# A nanobody against Dyadobacter ParE, one mutation at a time

The starting design is a nanobody modelled against ParE, a plasmid stabilization system protein from Dyadobacter, and it lies mostly across the target's helices. All structures and changes in binding here are computed predictions, not measurements.

Target sequence: MEVEIRPVVVSDLAIESLENIYTYGLETFSYASATLFIEELYVRINQLSVEYFHHPICRFVPTKTGIYRNLQHGKYLVVYRVKPERVEVLNIIHSSRSPSKIKATRKIKI

Starting nanobody: QVQLVESGGGLVQAGGSLRLSCAASGSISNIFFTGWYRQAPGKQRELVAAITRRGRIVYADSVKGRFTLSRDNAKNTVYLQMNSLKPEDTAVYYCNVLGGITYWGQGTQVTVSS

Residues are numbered sequentially along each chain, not by an antibody scheme. In CDR1, F32 nestles among target I15, L18, E19, Y22, I38 and Y42. In CDR2, R53, R54 and R56 form salt bridges to an acidic stretch of the target, while V58 rests on target Y22, L26 and Y31. CDR3 meets target Y42 and V10, and the framework reaches target Y31, T35 and E39.

Each trial is compared with the reference, the best design so far.

## Trial 1: V58T

V58T has a large predicted cost for complex formation. In CDR2, valine lies against target Y22, L26 and Y31. The similarly shaped threonine hydrogen-bonds to Y22 but loses Y31. Elsewhere, binder F32 lets go of target I15 and Y42, and binder G100 loses its backbone bond to target V10. The penalty may reflect this wider loosening more than the hydroxyl itself.

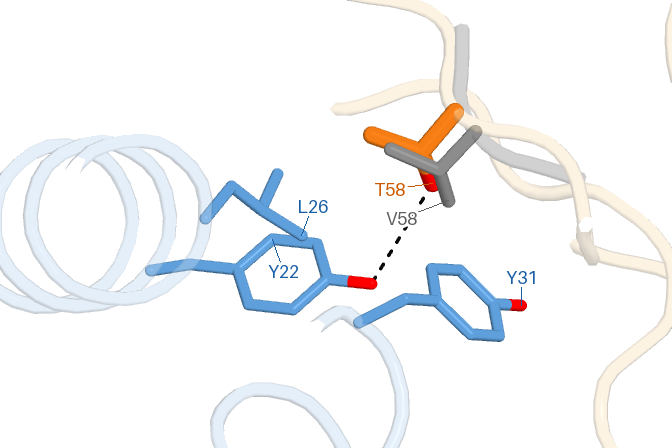
V58T beside target Y22, L26 and Y31, with the old side chain gray, the new one orange and target residues blue. These views use one predicted model apiece and draw its polar contacts as dashes; the text goes by what most predictions agree on, which may be fewer bonds.

## Trial 2: Y59P

If the binder takes on Y59P, its engagement with the target will likely be impaired. Both residues only graze target Y31 from CDR2. Despite new contacts elsewhere, framework Y37 loses target E39, and framework L47 loses its backbone hydrogen bond to target Y31. Proline restricts the backbone and lacks an amide hydrogen, so it may disturb how the neighbouring framework sits.

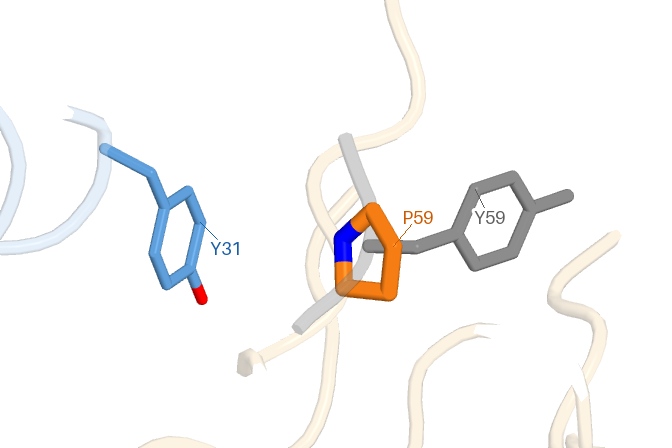
Y59P near target Y31.

## Trial 3: F33M

Once F33M is introduced, the modelled interaction strengthens. The CDR1 phenylalanine only brushes target I38, whereas methionine settles against target Y22. A flexible, unbranched chain can plausibly reach a surface that the rigid ring cannot. F33M joins the reference.

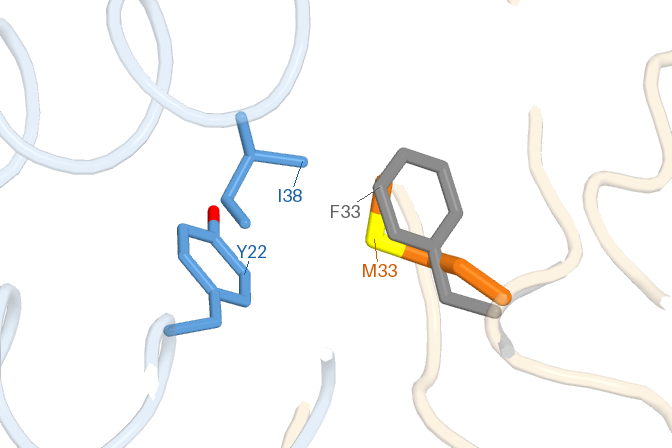
F33M with target Y22 and I38.

## Trial 4: G100K

When G100K is applied, predicted binding weakens sharply. The CDR3 glycine makes a backbone-to-backbone hydrogen bond with target V10, but with lysine the binder has no reliable placement. A long, charged side chain may not fit here, or the loop may need glycine's conformational freedom.

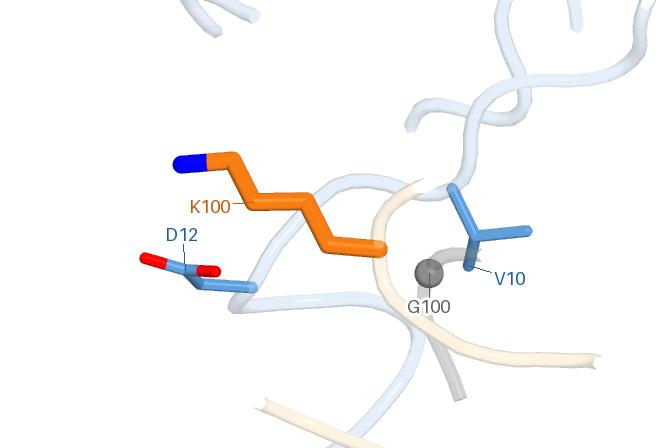
G100K near target V10 and D12.

## Trial 5: R53P

Consider R53P, which hurts predicted binding. The CDR2 arginine forms a salt bridge with target D12. Proline instead leans on target I15, L18 and E19, and the binder shifts: its F32 leaves target E19 and Y22 for V10, A14 and I45. The new packing apparently cannot repay the lost charge pair and the displacement.

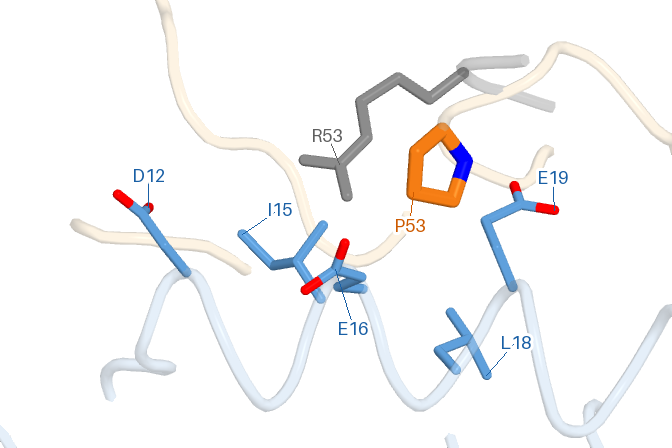
R53P among target D12, I15, E16, L18 and E19.

## Trial 6: Y59L

Y59L makes essentially no difference to modelled complex formation. Like tyrosine, leucine hardly meets target Y31. The aromatic ring seems dispensable, which supports a backbone explanation for the proline result. The reference keeps Y59.

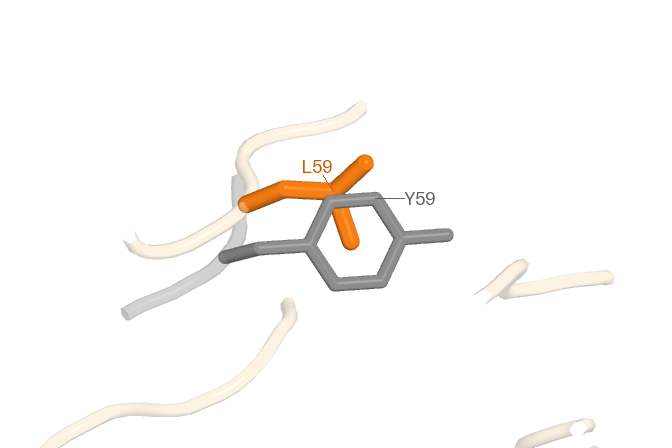
Y59L, with no target residue close enough to draw.

## Trial 7: G99A

If the binder carries G99A, its engagement will likely be severely impaired. The backbone of this CDR3 glycine hydrogen-bonds to target Y42, and with alanine the complex cannot be modelled with confidence. Only a methyl group is added, suggesting very little room or a backbone shape that favors glycine.

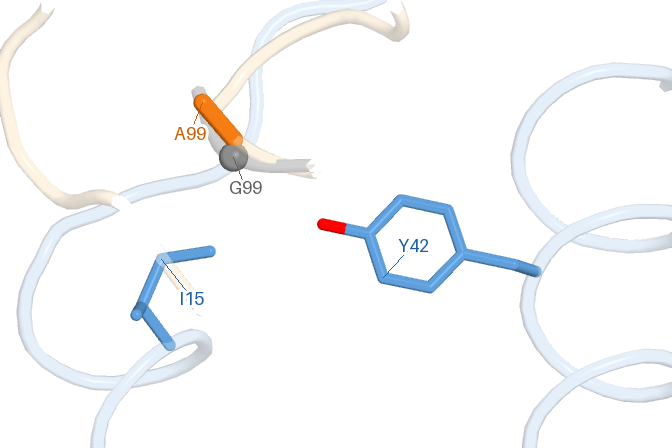
G99A laid onto the earlier design's pose, with target I15 and Y42.

## Trial 8: T102S

Once T102S is introduced, the predicted interaction weakens greatly. This CDR3 threonine lies at the fringe of target Y42 and N46, yet serine leaves the binder's position uncertain. Such light contacts do not explain the loss. Threonine's branching may help shape the loop.

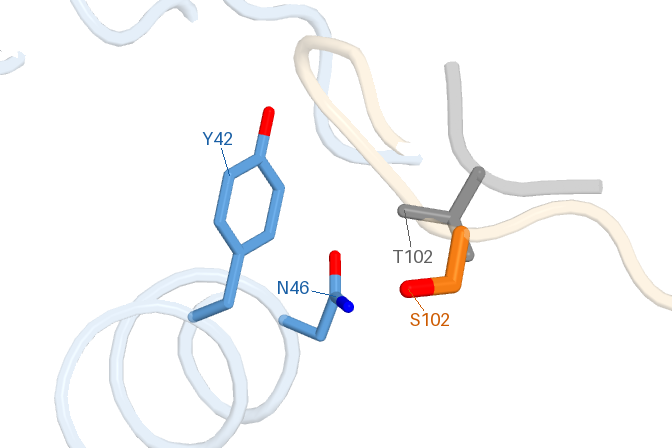
T102S laid onto the earlier design's pose, with target Y42 and N46.

## Trial 9: F32W

With F32W applied, binding is expected to weaken drastically. The CDR1 phenylalanine fills the space between target I15, L18, E19, Y22, I38 and Y42, while tryptophan yields no dependable binding arrangement. This largely hydrophobic site probably cannot accommodate the larger ring system.

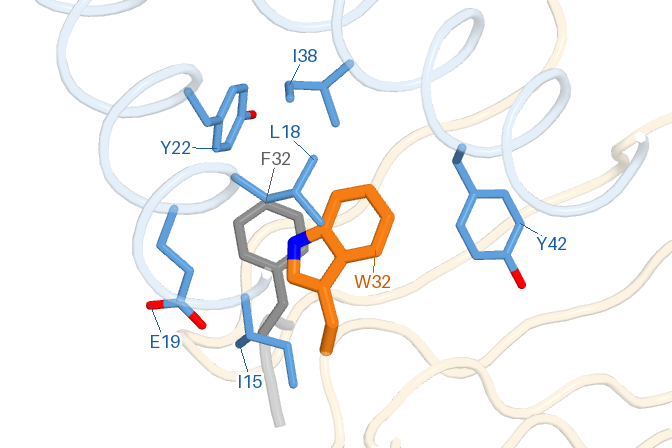
F32W among target I15, L18, E19, Y22, I38 and Y42.

## Trial 10: M33I

Take M33I, which badly hurts predicted binding. Methionine reaches from CDR1 to target Y22, but the isoleucine variant finds no convincing fit. Both are hydrophobic, so shape is the likelier cause: isoleucine is shorter and branches next to the backbone.

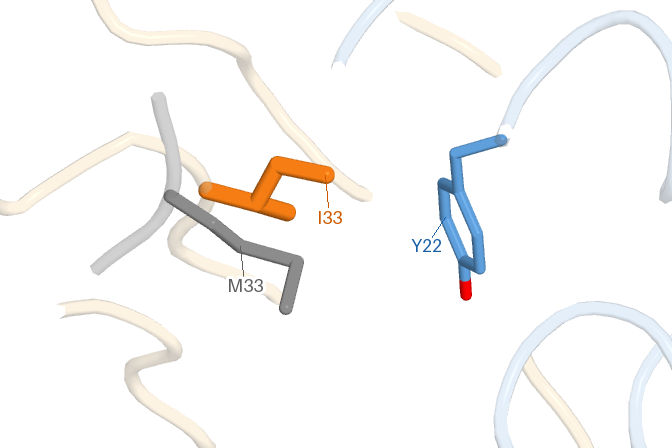
M33I beside target Y22.

## Trial 11: G99Q

G99Q brings a large loss in predicted complex formation. Glycine's backbone bond to target Y42 again gives way to an unresolved placement. That alanine and the longer, polar glutamine fare alike suggests this CDR3 position has trouble accepting a side chain at all.

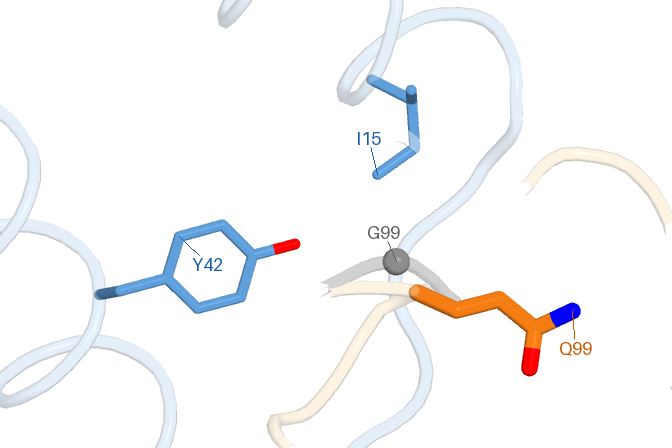
G99Q laid onto the earlier design's pose, with target I15 and Y42.

## Trial 12: R56L

If the binder takes on R56L, its engagement will likely be greatly enhanced. The CDR2 arginine's salt bridge to target E27 disappears, and leucine only skims target Y22, T23 and L26. Binder N30 also loses its packing on target D12, and binder G100 its bond to target V10.

The contacts do not account for the gain. Perhaps a compact hydrophobic residue suits this partly nonpolar surface, while an exposed salt bridge contributes little in competition with water. R56L joins F33M in the reference.

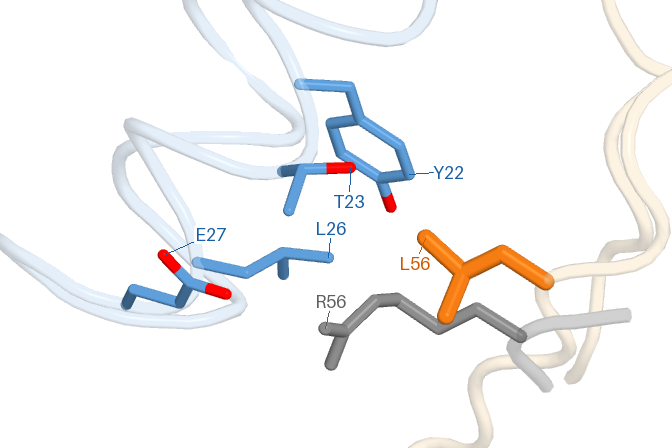
R56L with target Y22, T23, L26 and E27.

## Trial 13: I101V

Once I101V is introduced, the modelled interaction persists about unaltered. In CDR3, isoleucine touches target V8 and N46, and the shorter valine keeps only V8. The extra reach seems to add little. The reference retains I101.

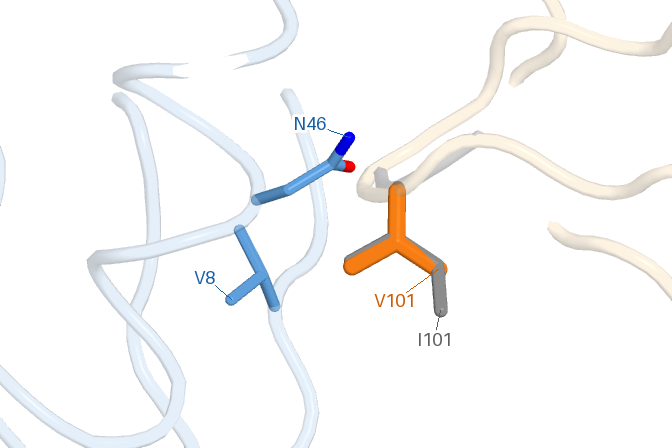
I101V with target V8 and N46.

## Trial 14: Y59L

When Y59L is applied to the current reference, binding should remain much the same. Either CDR2 residue stays marginal to target Y31, and a new hydrogen bond from binder R53 to the backbone of target D12 brings no clear benefit. Y59 stays.

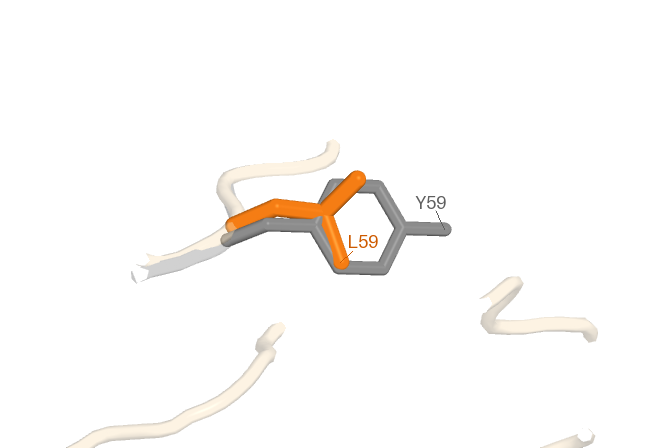
Y59L, with no target residue near enough to be shown.

## Trial 15: R53K

Consider R53K, which leaves predicted binding about level. Lysine reproduces this CDR2 arginine's salt bridge to target D12, packing on target I15 and backbone hydrogen bond to target E19. Together with the proline result, this suggests that a long, positive side chain matters more than arginine specifically. R53 is retained.

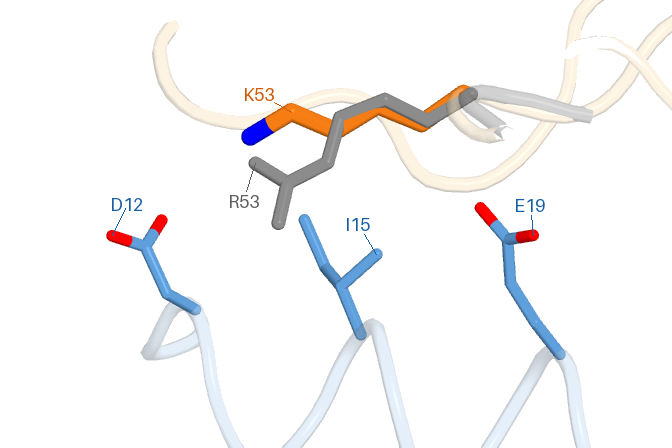
R53K with target D12, I15 and E19.

## Trial 16: V58T

On the current reference, V58T has no appreciable effect on predicted complex formation. Threonine again hydrogen-bonds to target Y22, but now keeps Y31 and gives up L26, while binder T52 and L56 gain packing on target Y22.

The earlier penalty therefore seems to depend on context. F33M and R56L have both arrived since, so neither can be credited alone for the tolerance. The reference keeps V58.

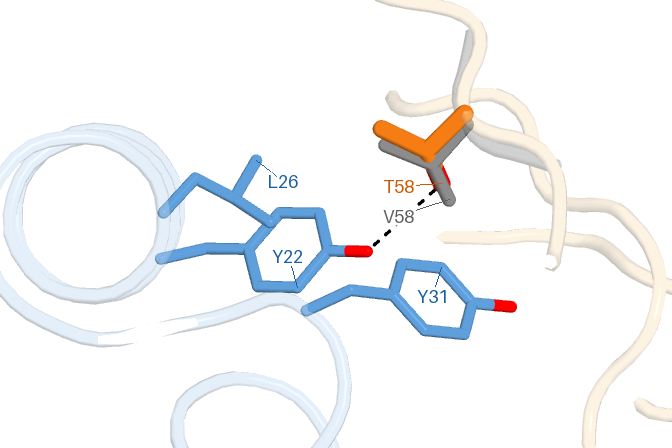
V58T against target Y22, L26 and Y31.

## Trial 17: L56Y

If the binder carries L56Y, its engagement will likely be impaired. Tyrosine presses on target T23 and L26, which the CDR2 leucine only skims, yet the closer contact does not help. Since leucine outperforms both arginine and tyrosine, modest size and nonpolar character may be what suit this position.

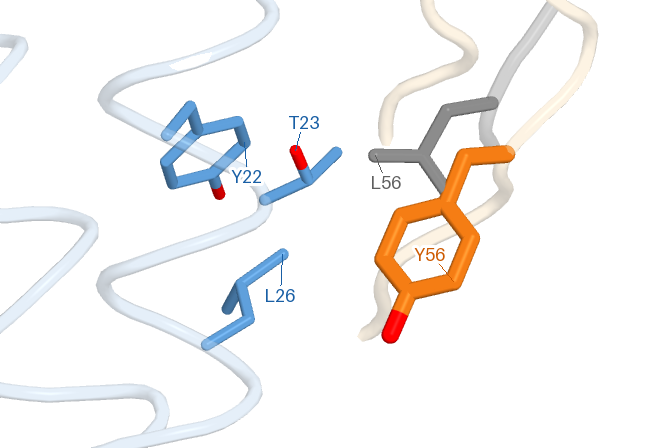
L56Y with target Y22, T23 and L26.

## The resulting design

The best design carries F33M and R56L. It has a confidently modelled interface and is predicted to bind far better than the start.

Final nanobody: QVQLVESGGGLVQAGGSLRLSCAASGSISNIFMTGWYRQAPGKQRELVAAITRRGLIVYADSVKGRFTLSRDNAKNTVYLQMNSLKPEDTAVYYCNVLGGITYWGQGTQVTVSS

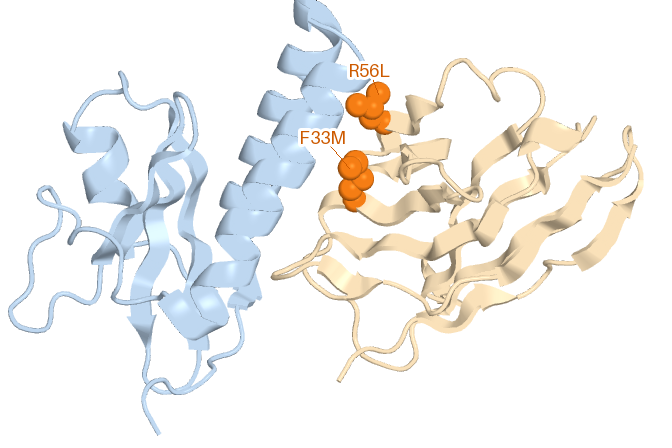
The whole final complex, target pale blue and binder pale orange, with side chains that differ from the start as orange spheres.

## What this target wants from a binder

The predictions favor a closely fitted hydrophobic center: binder F32 in the site lined by target I15, L18, Y22, I38 and Y42, with flexible M33 against target Y22. Tryptophan at 32 and isoleucine at 33 are best avoided.

In CDR2, they favor arginine or lysine at 53, facing target D12, and leucine over arginine or tyrosine at 56. Valine is the safer choice at 58, beside target Y22, L26 and Y31. Position 59 accepts tyrosine or leucine, but proline is disfavored both there and at 53.

In CDR3, they favor glycine at 99, next to target Y42, and glycine over lysine at 100. Isoleucine or valine serves at 101, against target V8. Threonine is preferred to serine at 102, where it hydrogen-bonds to target N46 in the final model.

Binder N30, T52, R54 and L98 and framework Y37, L47 and A60 complete the modelled interface, though their importance is untested. Overall, the predictions favor side chains of the right shape, on loops left free to adopt their conformation, over added bulk or contact for its own sake.